Mutating a nanobody against dynein light chain

The target is dynein light chain from Digenea.

Target sequence: MDEPETARIKSTDMSESMQSIAVDCCAAACERFKEERDIAKYIKNEFDKRYGGTWQCVVGKNFGCYVTHKKNHFIYFHLYLNAVLLYQADEKQQQQEHRQQHEQF

Starting nanobody, numbered sequentially along the chain: ELQLVESGGGLVQAGGSLTVSCAASGFTFSTYAMHWSRQAPGKERELVATIFSDGLTDYADTVKGRFTISRDNAKNTLYLQMNSLKPEDTAMYYCARWGSGDDLRLYWGQGTQVTVSG

Backbone model:
């Protein structure tokens, strides 16, 4: 009875409580919706309500991602067969993006 | 041993109100998102309402403005207040929780029947 060792959280700088909310939102979205776009919309809207700002969410099965994000506002995780990217960009850091992109993971 | 026991269902006339509740045990209730789902005969299960561990809530469009989910962490009890009930709300109502870690199964209670006549 081996349970596969699945790394569900791939990369994040969120607090543990925010990570838990992200996973719970995704689980609820998967129960309500079948289309990846609708799942992503749900997750992003739930985070907009909780934390303010404008969140971005991508849901798919196999993609690479690299984004510039506000500190403590990034998670990339897997749930079921879905890969989920959820983050918030920081408008005031636009000019600094080019120098710091490699350090944000 | 995780247990979810729903109660409070019954027969109610359209336009009426009813509260169903769910007694939870066997886990740390306050740290989990909790859900109400419903299933009418011949239909797929519908996630009706969610209350997250941070206290925020979400609802299916079919029940927004009429249903209110709440929790009492001291009593390990989940509630669903249903107002302005319609015949379309007739279903078996289930208290539910997602599994943890790698176990993403939805755990359900036995359900409580809500029947809206009229």
């Amino acid at each position: 009875m081996d349970e596969p060792e699945t790394a569900r959280i791939k990369s994040t700088d969120m607090s543990e409580s925010m990570q838990s909310i992200a996973v719970d939102c995704c689980a609820a979205a998967c129960e309500r919706f079948k289309e990846e776009r609708d799942i992503a919309k749900y997750i992003k809207n739930e985070f907009d309500k909780r934390y303010g700002g404008t969140w971005q969410c991508v849901v798919g099965k196999n993609f690479g991602c690299y984004v510039t994000h506000k500190k403590n506002h990034f998670i990339y995780f897997h749930l079921y067969l879905n890969a989920v990217l959820l983050y918030q960009a920081d408008e005031k850091q636009q000019q600094q993006e080019h120098r710091q992109q490699h350090e944000q993971f | 041993e995780l247990q979810l026991v729903e109660s409070g269902g019954g027969l109610v006339q359209a336009g009426g109100s009813l509260t169903v509740s769910c007694a939870a045990s066997g886990f740390t209730f306050s740290t989990y998102a909790m859900h109400w789902s419903r299933q009418a005969p011949g239909k797929e299960r519908e996630l009706v309402a969610t209350i997250f561990s941070d206290g925020l809530t979400d609802y299916a469009d079919t029940v927004k403005g009429r249903f209110t989910i709440s929790r009492d962490n001291a009593k390990n009890t989940l509630y669903l207040q249903m107002n302005s009930l319609k015949p379309e709300d007739t279903a078996m109502y289930y208290c539910a929780r997602w599994g943890s870690g790698d176990d993403l199964r939805l755990y359900w209670g036995q359900g409580t029947q809500v029947t809206v006549s009229g």

All structures and outcomes here are computed rather than measured, so real binding may differ.

The nanobody's L56, in CDR2, rests against target R50. How would you describe the impact of L56N on binding?

Prediction: Negative, most likely. The mutant cannot be placed on the target with confidence, so the starting sequence remains the working design. Polar asparagine may be a poor partner for the hydrocarbon part of the arginine.

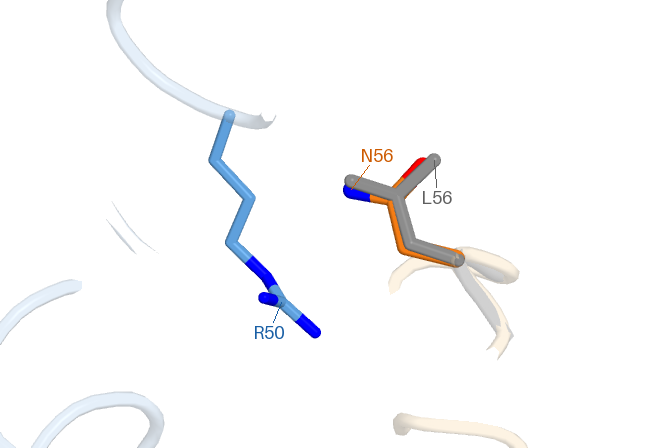
L56N overlaid on the earlier pose near target R50, with the old side chain gray, the new one orange and target residues blue. The close-ups each come from a single predicted structure, whose polar contacts are dashed; the discussion ignores those that don't recur across predictions.

Starting again from the leucine against target R50, could you say whether L56F favours binding?

Prediction: Yes, strongly, and it enters the working design. F56 lies against both target K49 and R50, and binder L104 gains a backbone hydrogen bond to target E5. The broad ring probably covers the long stems of these basic residues better.

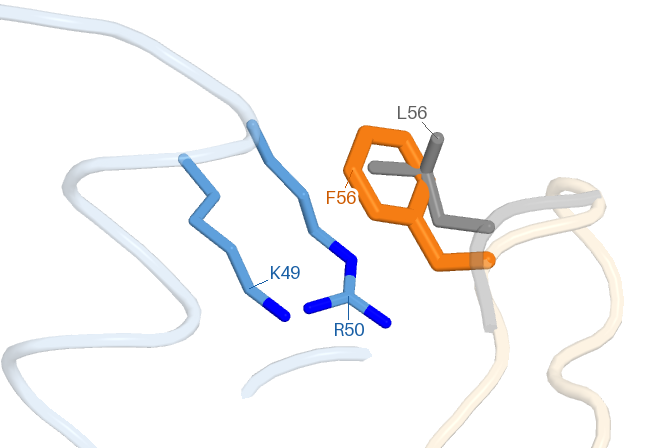
L56F beside target K49 and R50.

Binder G101, in CDR3, has no consistent target contact. Does G101R outperform the working design?

Prediction: Yes, it outperforms, and is kept. The arginine forms a salt bridge with target E16, hydrogen bonds to Q19, touches V23 and pairs its backbone with that of A7. Its length and charge seem to recruit a patch beyond glycine's reach.

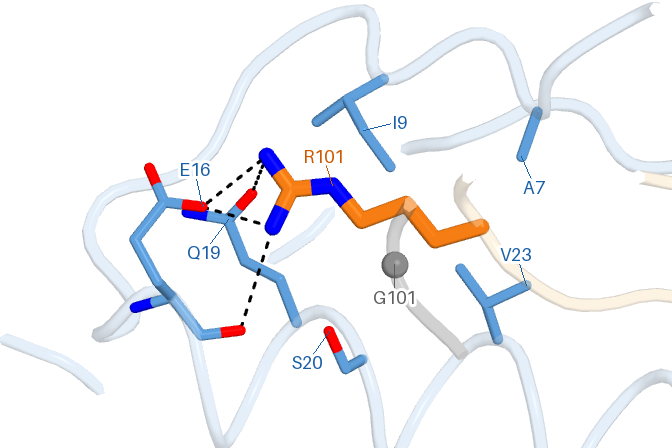
G101R among target A7, E16, Q19 and V23.

Binder F56 covers target K49 and R50. Where does F56S land relative to the working design?

Prediction: Far below it. No reliable binding arrangement emerges. As with asparagine, a small polar group presumably cannot replace the nonpolar surface.

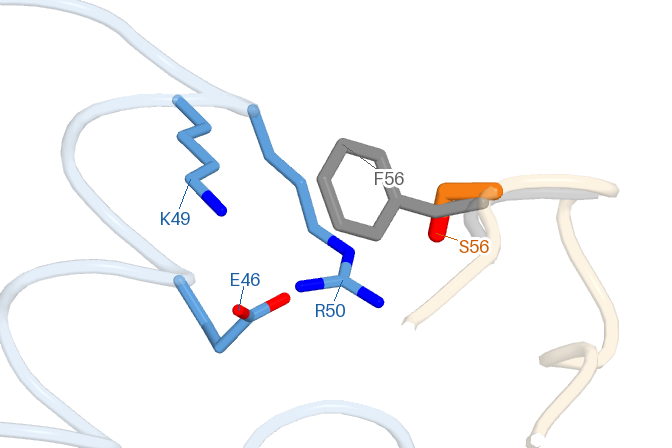
F56S overlaid on the earlier pose near target E46, K49 and R50.

Binder R101 engages target A7, E16, Q19 and V23. Does R101L retain, exceed or fall short of the working design's binding?

Prediction: It falls short. Leucine touches target I9 and Q19, but the salt bridge and hydrogen bonds disappear. Nonpolar contact apparently does not repay their loss.

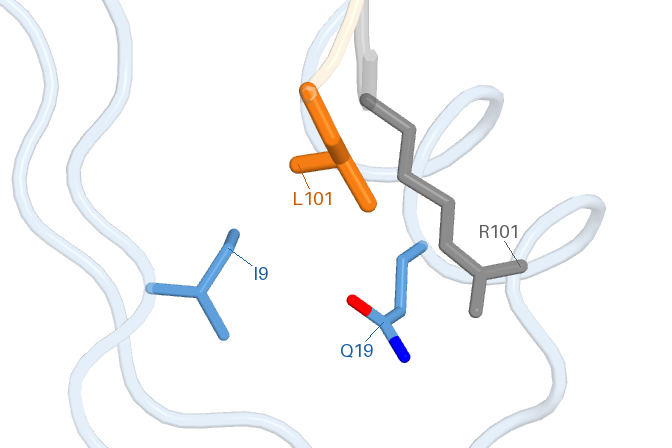
R101L near target I9 and Q19, with the old binder overlaid on the new pose.

In CDR3, L104 makes a backbone hydrogen bond to target E5 and nestles among E5, T6, A7, L79 and Y80. What is the impact of L104N?

Prediction: Strongly negative, most likely. Asparagine keeps the backbone bond but loses packing against target E5 and Y80, while binder R101 loses its hold on target A7 and V23. A hydrophobic side chain here may anchor the surrounding loop.

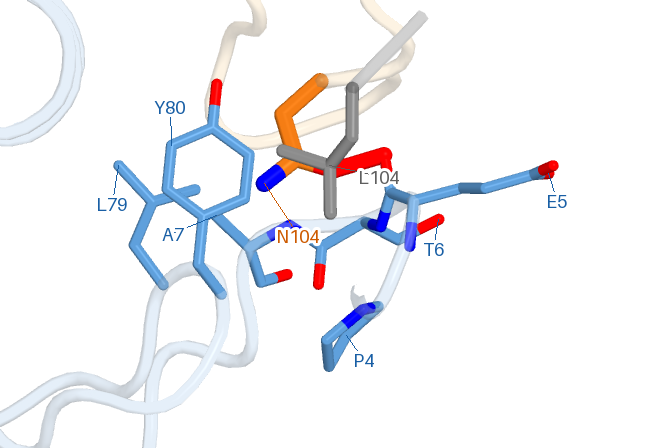
L104N among target E5, T6, A7, L79 and Y80.

Its CDR3 neighbour D103 touches target P4. Is D103F a favourable change?

Prediction: No, unfavourable. The ring reaches target T6 as well as P4, but packing is lost between binder R101 and target V23, and between binder L104 and target E5. The extra bulk may displace more useful neighbours.

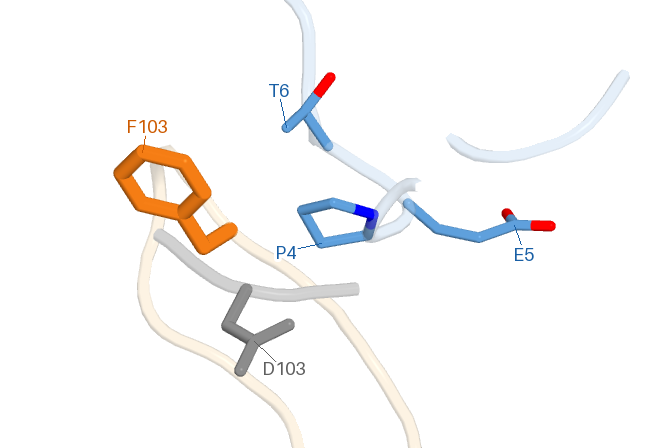
D103F beside target P4, E5 and T6.

Also in CDR3, W98 leans on A28 and E31 of a target helix. Does W98N outperform the working design?

Prediction: Yes, it outperforms, and is carried forward. Asparagine still touches target A28 and hydrogen bonds to the backbone of D24 and A28. Binder H35 also meets target A28, while target R32 trades a salt bridge with binder D58 for a hydrogen bond with binder T50. The smaller polar residue may let the helix settle more snugly.

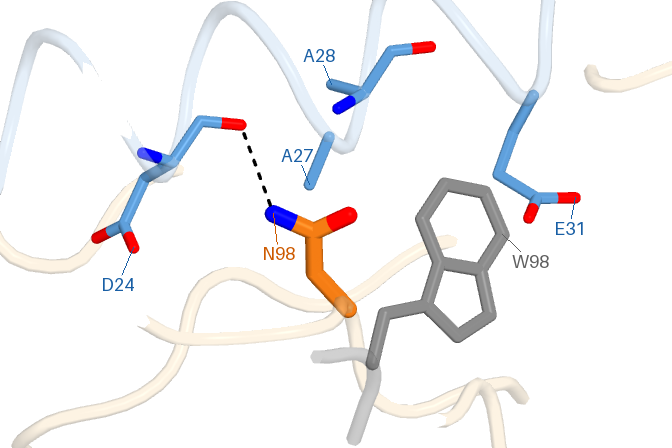
W98N beside target D24, A27, A28 and E31.

In CDR2, S53 only grazes target I21 and D24. Where does S53R land relative to the working design?

Prediction: On par, so serine stays. Arginine packs against target I21 and forms a salt bridge with D24. The cost of immobilising and dehydrating it may cancel the gain.

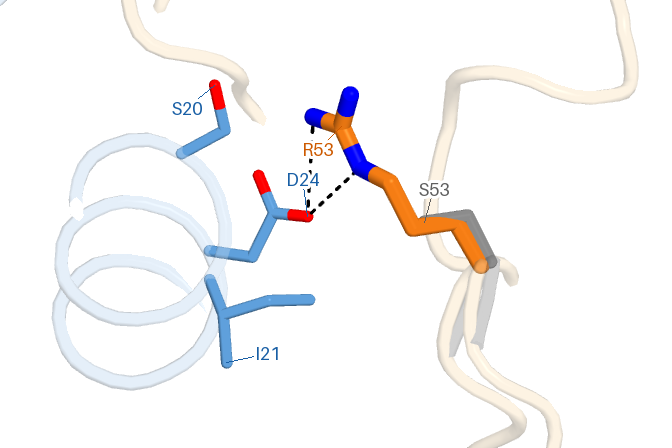
S53R beside target S20, I21 and D24.

Binder R101 still bonds to target A7, E16 and Q19 and touches V23. With N98 in place, does the reversion R101G retain, exceed or fall short of the working design's binding?

Prediction: It falls far short. Glycine merely brushes target P4 and T6, and binder N98 loses its contacts with target A28. The arginine appears to steady other parts of CDR3 too.

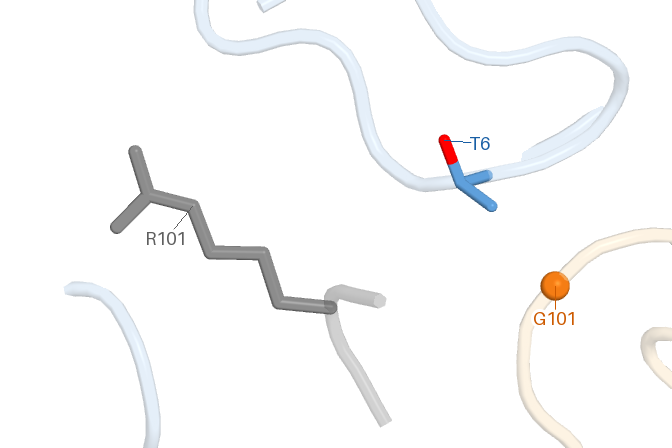
R101G near target T6, with the old binder overlaid on the new pose.

L106, late in CDR3, sits against target E31. How would you describe the impact of L106Y?

Prediction: Negligible, most likely, and leucine stays. Tyrosine meets the same glutamate, and its ring and hydroxyl seem to find nothing more to use.

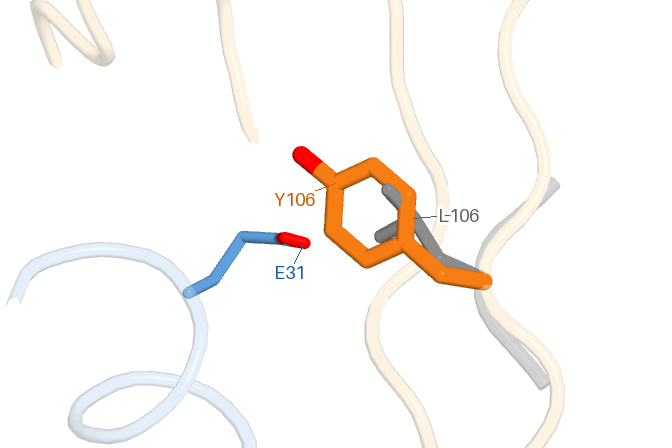
L106Y beside target E31.

Binder L104 contacts target E5, T6, A7, L79 and Y80. Could you say whether L104I favours binding?

Prediction: Neutral, neither favourable nor harmful, so it is not adopted. Isoleucine loses target L79 but preserves the other contacts, including hydrogen bonds to E5 and Y80. Set beside L104N, this suggests that hydrophobicity matters more than exact shape.

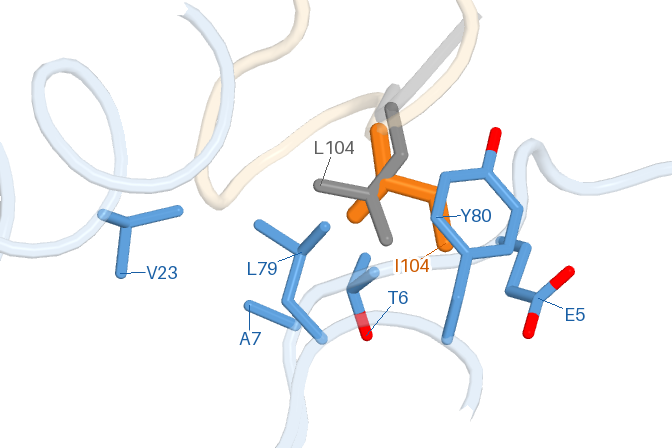
L104I among target E5, T6, A7, L79 and Y80.

Binder F56 lies along the positively charged target residues K49 and R50. Does F56D outperform the working design?

Prediction: No, it underperforms by a wide margin. Aspartate forms salt bridges with both, but sits near the like charge of target E46, and framework L47 loses its contacts with target E31 and R32. The mutants at this position together suggest that nonpolar coverage is worth more than charge pairing.

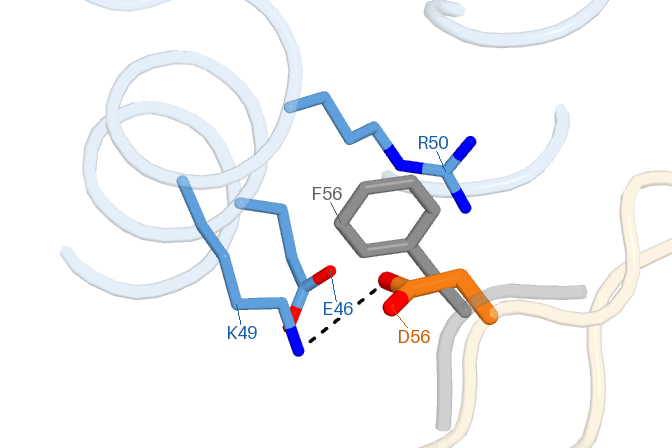
F56D beside target E46, K49 and R50.

In CDR3, R105 rests on target P4. Where does R105K land relative to the working design?

Prediction: On par, and arginine stays. Lysine gives up target P4 and only skims Y80, so the proline contact looks dispensable when a long, positive side chain remains.

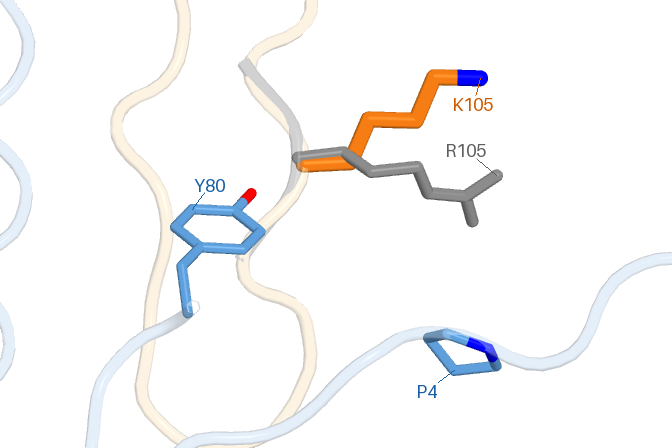
R105K near target P4 and Y80.

Take the same binder R105, against target P4. Does R105L retain, exceed or fall short of the working design's binding?

Prediction: It falls far short. Leucine finds no lasting contact, binder H35 and F52 lose target A28, and binder T50 loses its bond to target R32. Since lysine is tolerated, charge or polarity may matter, though the local contacts do not explain how.

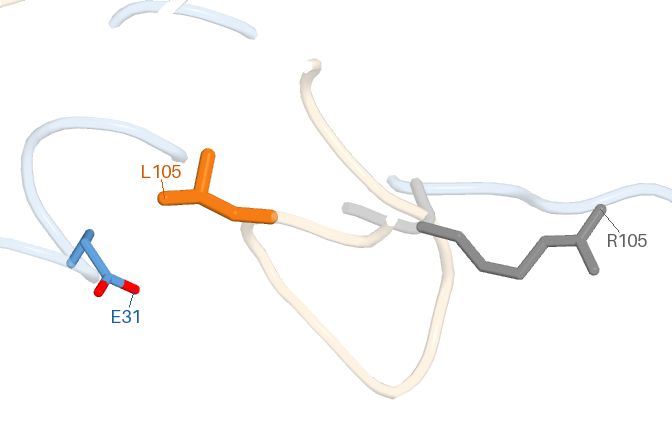
R105L near target E31, with the old binder overlaid on the new pose.

In CDR2, D58 hydrogen bonds to target Y42 and forms a salt bridge with K49, close to the like charge of E46. What is the impact of D58Y?

Prediction: Negligible, most likely, so aspartate stays. Tyrosine lies against target R32 and Y42. Added packing and relief from repulsion may roughly balance the lost polar bonds.

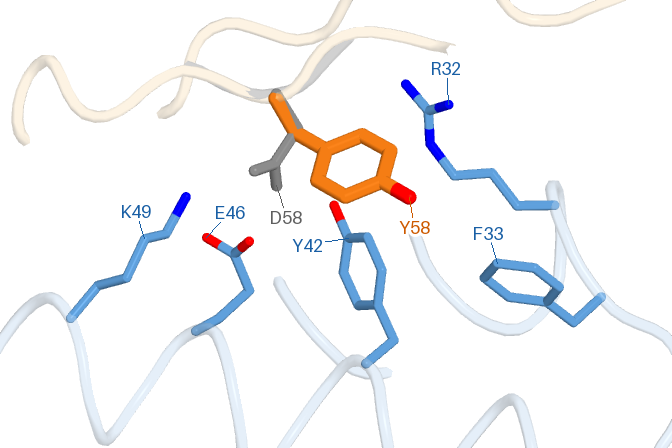
D58Y among target R32, Y42, E46 and K49.

In CDR3, G99 makes only glancing contact with target D24 and A27. Is G99H a favourable change?

Prediction: No, strongly unfavourable. Histidine touches target A27 and Y80 and hydrogen bonds to E31 and Y80, but binder L47, T50 and D58 each lose an existing interaction. The loop may need glycine's small size or flexibility to seat well.

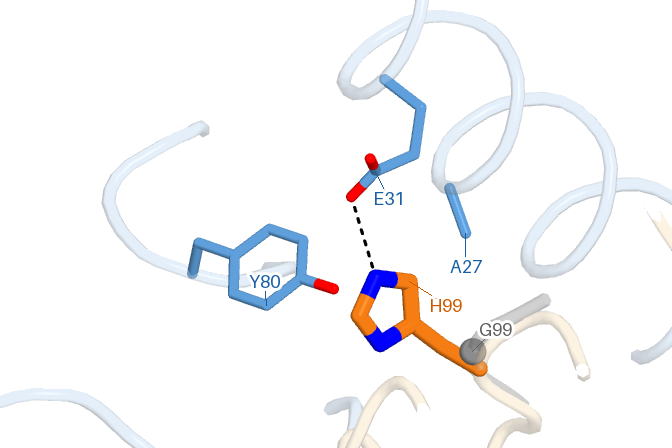
G99H beside target A27, E31 and Y80.

Binder S53 lies just within reach of target I21 and D24. Does S53T outperform the working design?

Prediction: No, they perform alike, and serine stays. Threonine makes the same faint contacts, consistent with a tolerant position at the edge of the interface.

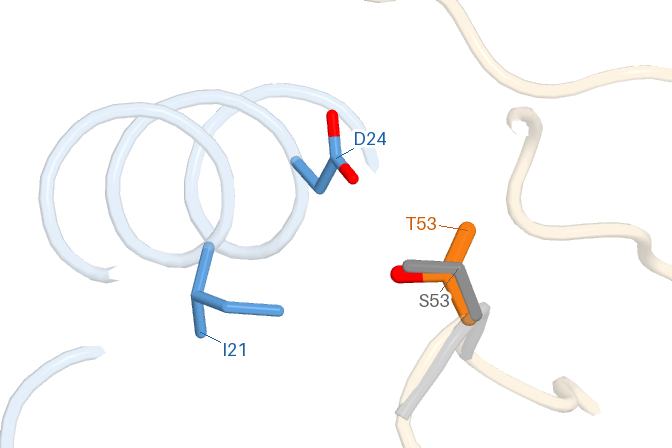
S53T beside target I21 and D24.

The best design overall carries L56F, W98N and G101R. Its interface is modelled with confidence, and it is predicted to bind far better than the starting nanobody.

Final sequence: ELQLVESGGGLVQAGGSLTVSCAASGFTFSTYAMHWSRQAPGKERELVATIFSDGFTDYADTVKGRFTISRDNAKNTLYLQMNSLKPEDTAMYYCARNGSRDDLRLYWGQGTQVTVSG

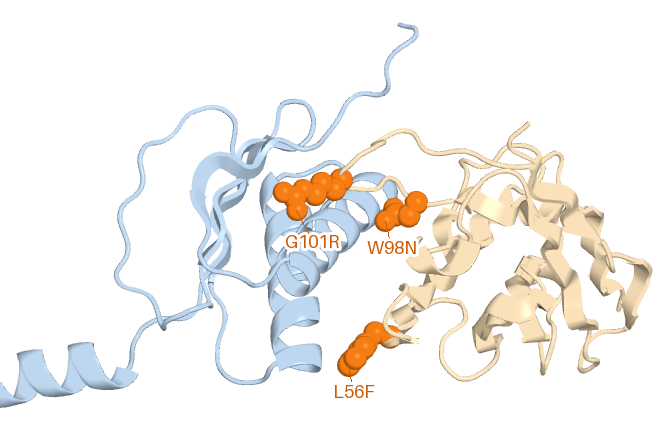
The final complex, with the target pale blue, the binder pale orange and the side chains changed by L56F, W98N and G101R as orange spheres.

Against this target, the predictions favour a large nonpolar side chain at binder position 56, with phenylalanine the best of those tried, covering target K49 and R50. In CDR3 they favour asparagine over tryptophan at 98, bonding to the target helix backbone, and arginine at 101, reaching target E16 and Q19. They also favour leucine or isoleucine at 104, between the target's E5 to A7 stretch and Y80, and arginine or lysine at 105. Binder R45, L47, F52 and D54 add modelled contacts, but no mutation tests their importance.

Binder positions 53, 58 and 106 accept the substitutions tried without predicted gain. The changes to avoid, according to the predictions, are small polar or acidic residues at 56, glycine or leucine at 101, asparagine at 104, leucine at 105, and bulky rings at 99 or 103, where new local contacts come with losses elsewhere in the interface.